Side-chain swaps in a nanobody against a bacterial DNA-binding protein

The target, a bacterial DNA-binding protein: MVLTDKNNVIEALSALAEREKIPSATFFGIGFAGVATFGFYDFDDKVFIPKTYNNMELASLTGSIAWQNGKPSIHAHGTTTGADYVASGGHILDLEVGTGSIEITILRHEQKLERKIDPAIQANVLQVR

The starting binder, a 118-residue nanobody: QVKLEESGGGLVQAGGSLRLSCAASGSLFRFYNMGWFRQAPGKEREFVADIGLGGRLTYYADSVKGRFTIYRDNYKNTVYLQMNSLKPEDTAVYYCNAQDSSGFVSYWGQGTQVTVSS

Residues are numbered sequentially along each chain, not by an antibody scheme. The target site has a helical side, including I10, E11, S14 and E18, which faces the binder's CDR2 loop. Its strands offer the aromatic Y41 and F48 and the backbone of I74 to CDR3, while target T37, P50 and D94 meet CDR1.

All structures and binding outcomes here are in silico predictions from a model's assessment of the interface, not measurements. Each mutant is made from, and compared with, the best design so far, called the parent sequence. Swaps are always in the binder.

1. F31->H in CDR1 has a positive predicted effect. The phenylalanine rests against target T37, L93 and D94. Histidine gives up L93 but stays against T37 and D94, and adds a hydrogen bond to D94. A ring that can donate a hydrogen bond probably suits this acidic neighbour better than a purely hydrophobic one. H31 is carried forward.

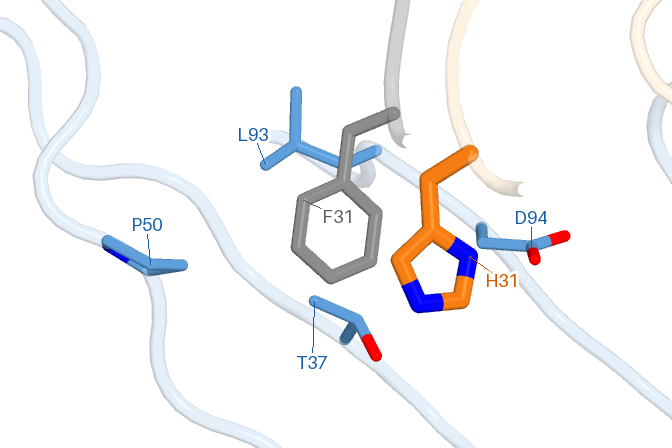
F31->H, with the old side chain in gray, the new one in orange, and target T37, P50, L93 and D94 in blue. Throughout, dashed lines are the polar contacts of just the one model drawn; the description keeps to bonds found in a majority of the models.

2. For S102->F in CDR3, the predicted effect is positive. Serine touches target H75 and hydrogen-bonds through its backbone to target S73, I74 and N124. Phenylalanine loses the I74 bond but keeps the others, and nestles among target I74, H75, H91, R115 and N124. The ring appears to fill space that serine leaves empty. F102 joins the parent sequence.

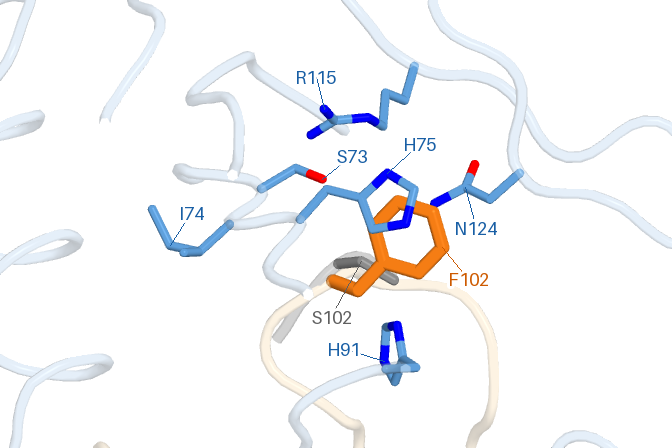
S102->F among target S73, I74, H75, H91, R115 and N124.

3. Q99->E in CDR3 is predicted to be neutral. Glutamine has no lasting contact with the target, and glutamate only grazes target K71. The opposite charges form no salt bridge, which may be why the added acid brings no benefit. The parent sequence keeps Q99.

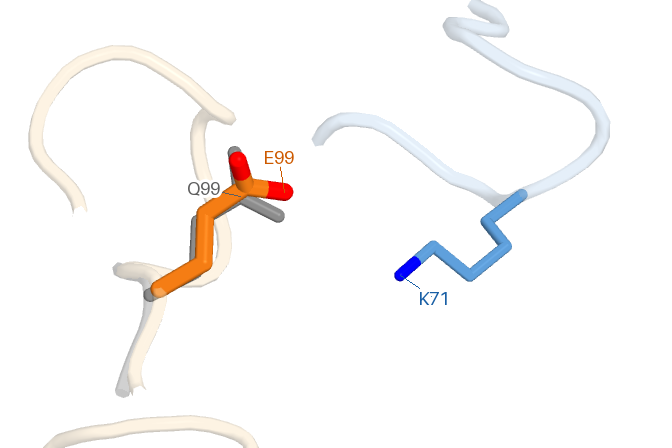
Q99->E shown with target K71.

4. The CDR3 swap F102->V has a negative predicted effect. Valine preserves the backbone hydrogen bonds to target S73 and N124 and still touches H75 and N124, but it lacks the ring's contacts with target I74, H91 and R115. Hydrophobic character alone seems insufficient without the reach of a larger side chain. F102 stays.

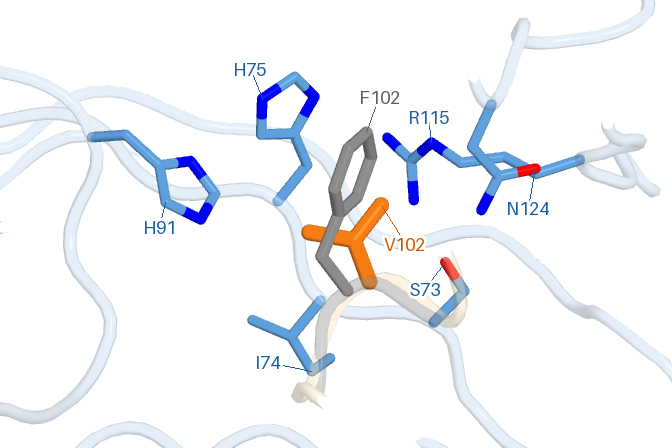
F102->V with target I74, H75, H91, R115 and N124.

5. Y107->F, at the end of CDR3, leaves predicted binding about the same. Either ring lies against target V47, so the tyrosine hydroxyl appears to add little in this parent sequence. Y107 is retained.

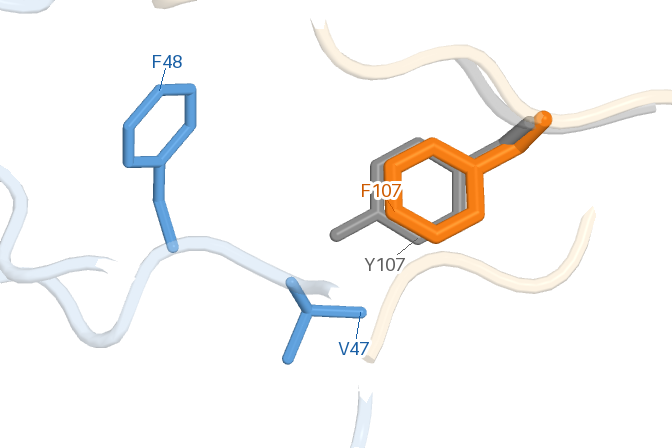
Y107->F beside target V47 and F48.

6. With D100->P in CDR3, the predicted effect is strongly negative. Proline touches target F48 just as aspartate does, but binder H31 loses its hydrogen bonds to target T37 and D94. Proline removes a charge and restricts the backbone, and either change might disturb how CDR3 and CDR1 sit together. The mutant is set aside.

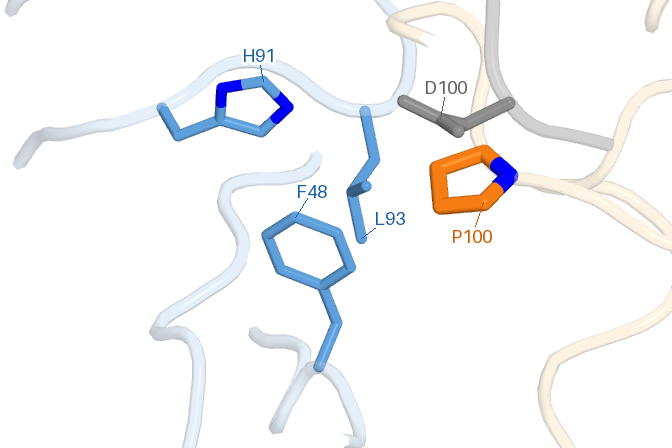
D100->P with target F48, H91 and L93.

7. S101->M in CDR3 gives a negative predicted effect. Both residues make a backbone hydrogen bond with target I74, and methionine also reaches target I10. However, the binder shifts on the site: its H31 leaves target T37, and its R30 and H31 engage target E11. The longer side chain may fit only by displacing the binder. S101 remains.

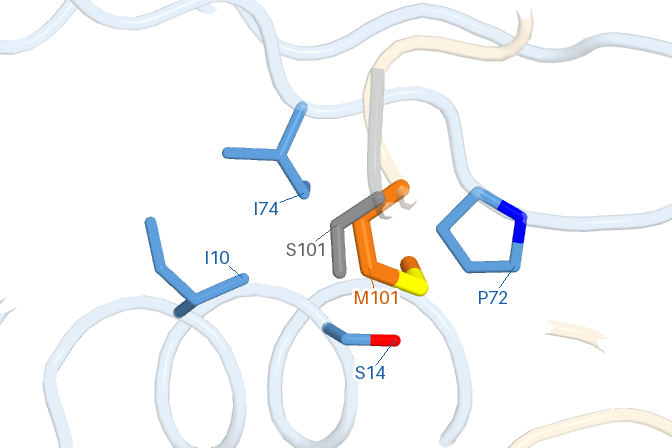
S101->M with target I10, S14, P72 and I74.

8. The predicted effect of G52->L in CDR2 is positive. Glycine lightly brushes target E11, and leucine is only in marginal contact with target S14, K71 and P72. Nearby, binder R56 gains contact with target A15 and binder Y59 with target K71, while binder L57 lets go of target E11. Leucine's own contacts hardly explain the gain, which may come from a resettling of the loop. L52 enters the parent sequence.

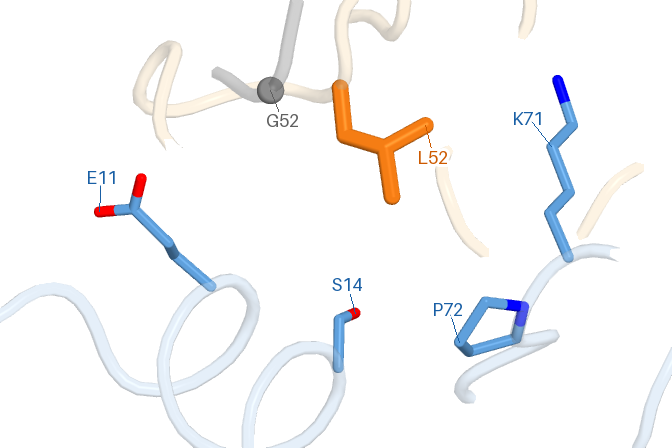
G52->L with target E11, S14, K71 and P72.

9. L57->V in CDR2 makes no clear predicted difference. Leucine lies along target S14 and E18, whereas valine meets E11 and A15 of the same helix and hydrogen-bonds to E11 through its backbone. Binder R56 meanwhile loses its packing against E11 and A15. This looks like an even trade, and L57 stays.

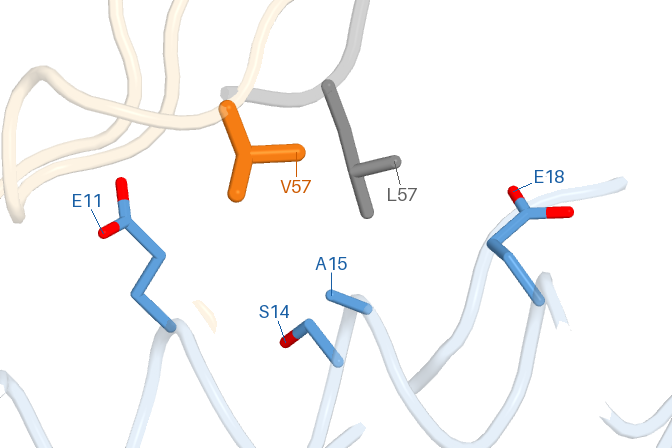
L57->V beside target E11, S14, A15 and E18.

10. For L28->I in CDR1, the predicted effect is neutral. Leucine touches target P50, while isoleucine finds no stable partner, and the salt bridge from binder R30 to target E96 also disappears. Neither contact seems essential by itself. The parent sequence is unchanged.

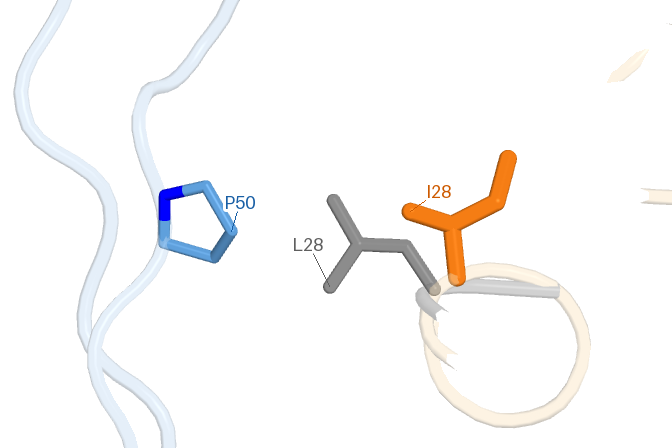
L28->I shown with target P50.

11. N33->D in CDR1 is predicted to bind about as well as the parent sequence. Asparagine only skims target K71, and aspartate forms a salt bridge with it. The cost of drawing both charges away from water may cancel their attraction. N33 is kept.

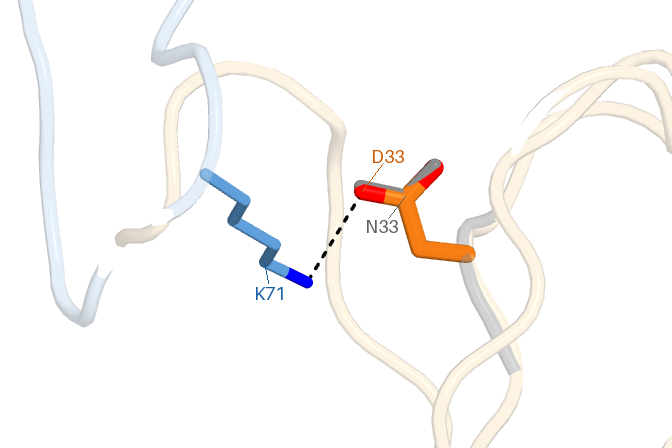
N33->D beside target K71.

12. L53->S in CDR2 has a strongly negative predicted effect. Leucine sits against target I10 and E11, but serine keeps only a faint contact with E11. Binder R56 also loses its hold on target E11. A small polar side chain probably cannot cover the hydrophobic I10 or steady the loop against the helix. The swap is dropped.

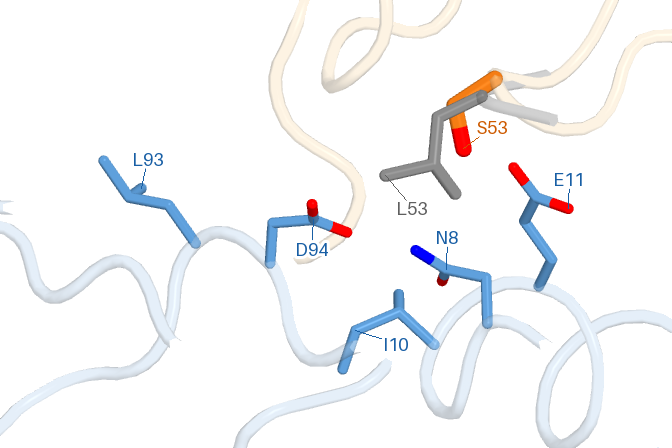
L53->S with target N8, I10, E11, L93 and D94.

13. At the same position, L53->F has a negative predicted effect. Phenylalanine keeps target I10 but touches target N8 in place of E11, and the backbone bond from binder R56 to E11 is lost. The penalty is smaller than for serine, suggesting that hydrophobic bulk helps but leucine's shape fits better than a flat ring. L53 stays.

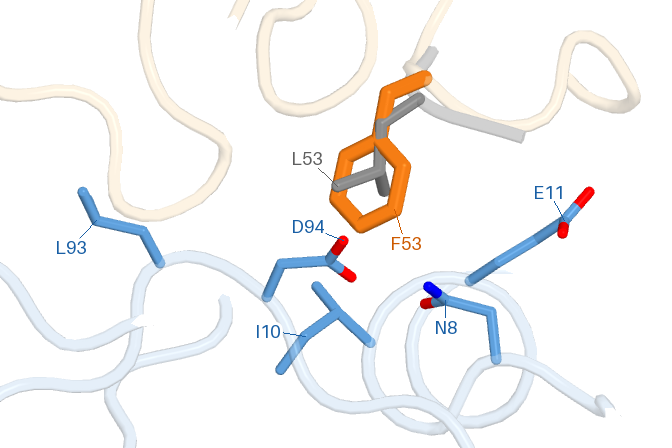
L53->F with target N8, I10, E11, L93 and D94.

14. The predicted effect of R30->L in CDR1 is negative. Arginine's salt bridge to target E96 gives way to a glancing contact with target D94, and CDR2 rearranges its contacts along the helix. A positive charge plausibly suits these acidic neighbours. Yet mutant 10 loses the same bridge without penalty, so the bridge alone is unlikely to explain the result. R30 is retained.

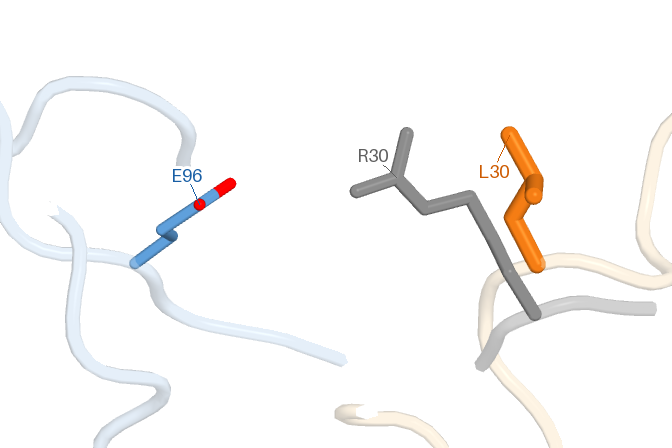
R30->L shown with target E96.

15. F102->S restores the starting residue in CDR3, and the predicted effect is strongly negative. Serine recovers the backbone hydrogen bond with target I74, but of the ring's packing partners it keeps only target H75. Binder G103 also loses its bond to target Q68. Together with the valine mutant, this suggests that filling the space matters more than the recovered bond. F102 remains.

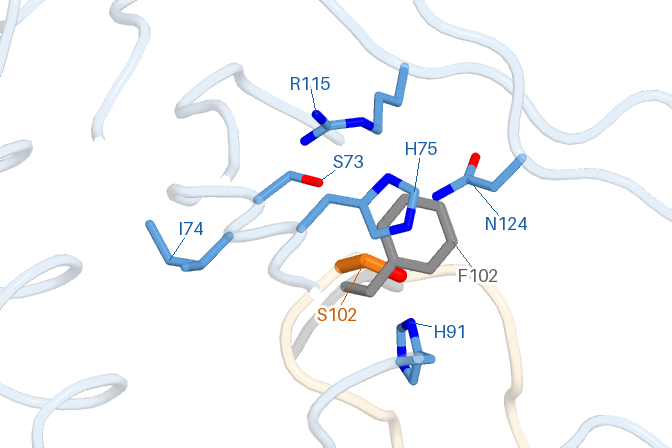
F102->S among target S73, I74, H75, H91, R115 and N124.

16. For N33->Y in CDR1, the predicted effect is large and negative. Tyrosine replaces a slight contact with target K71 by a hydrogen bond to target S14, but binder L53 loses contact with target E11, and binder R56 with target A15. Since the similarly sized aspartate can stand in for asparagine, the likely problem is a bulky ring crowding CDR2. N33 stays.

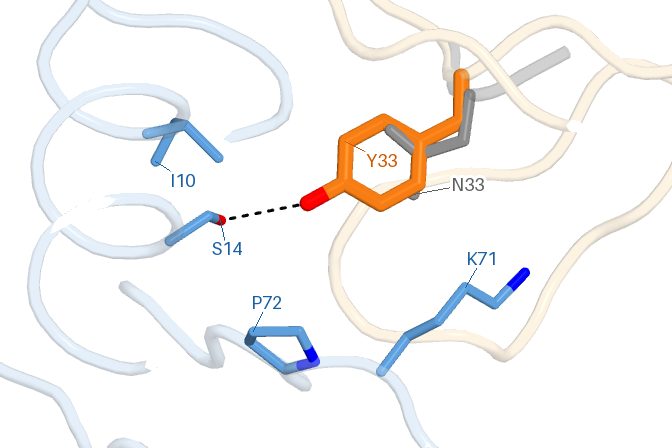
N33->Y with target I10, S14, K71 and P72.

17. S101->L in CDR3 has a strongly negative predicted effect. Serine pairs its backbone with target I74, but the mutant cannot be placed reliably on the target, so there are no new contacts to interpret. Taken with methionine, the result suggests little room for a large side chain here. The parent sequence keeps S101.

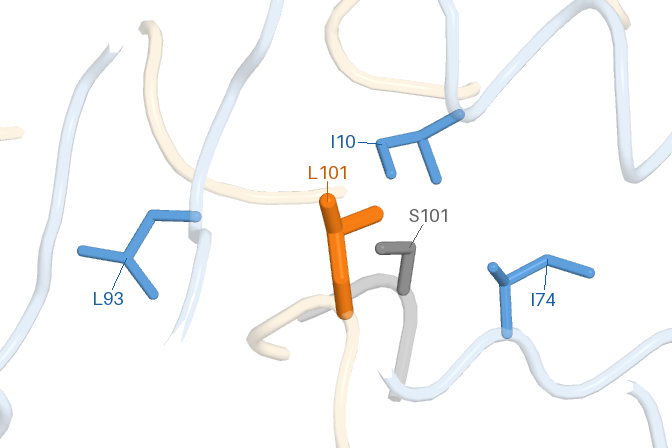
S101->L with target I10, I74 and L93.

18. With D100->N in CDR3, the predicted effect is strongly negative. Asparagine still touches target F48, but the backbone bonds from binder S101 to target I74 and from binder F102 to target S73 are lost. Asparagine is close to aspartate in size and, like proline, is uncharged. The carboxylate may therefore help hold CDR3 in position, although its direct contacts do not show how. D100 is kept.

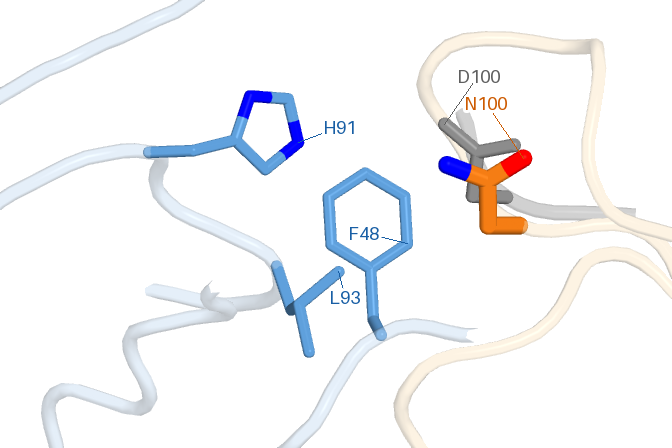
D100->N with target F48, H91 and L93.

The best design overall is mutant 8, which carries F31->H, S102->F and G52->L. Its predicted binding is far better than that of the starting nanobody, and its interface is modelled with confidence.

Its sequence: QVKLEESGGGLVQAGGSLRLSCAASGSLFRHYNMGWFRQAPGKEREFVADILLGGRLTYYADSVKGRFTIYRDNYKNTVYLQMNSLKPEDTAVYYCNAQDSFGFVSYWGQGTQVTVSS

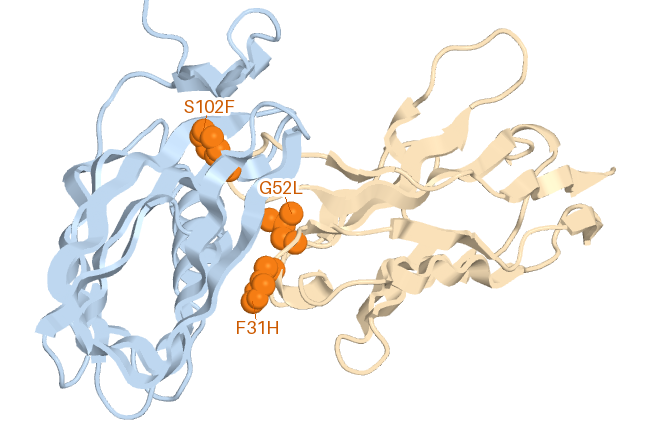
The whole final complex, with the target in pale blue, the binder in pale orange and the side chains that differ from the start as orange spheres.

What does this target want from a binder? In CDR3, the predictions favor aspartate at 100, a small serine at 101 pairing with the backbone of target I74, and a large aromatic side chain at 102 among target H75, H91 and R115. Binder F104 and V105 cover the surface around target Y41, though neither is tested by a swap.

In CDR2, the predictions favor leucine over glycine at 52, and leucine at 53 against target I10 and E11. In CDR1, they favor histidine at 31, hydrogen-bonding to target T37 and D94, and arginine at 30 near target E96. Conservative swaps at binder 28, 57 and 107, and acids at 33 and 99, make little predicted difference.

The binder changes to avoid, according to these predictions, are adding bulk at 33 or 101, shrinking 102, putting a small polar residue or an aromatic ring at 53, and removing the charge at 30 or 100.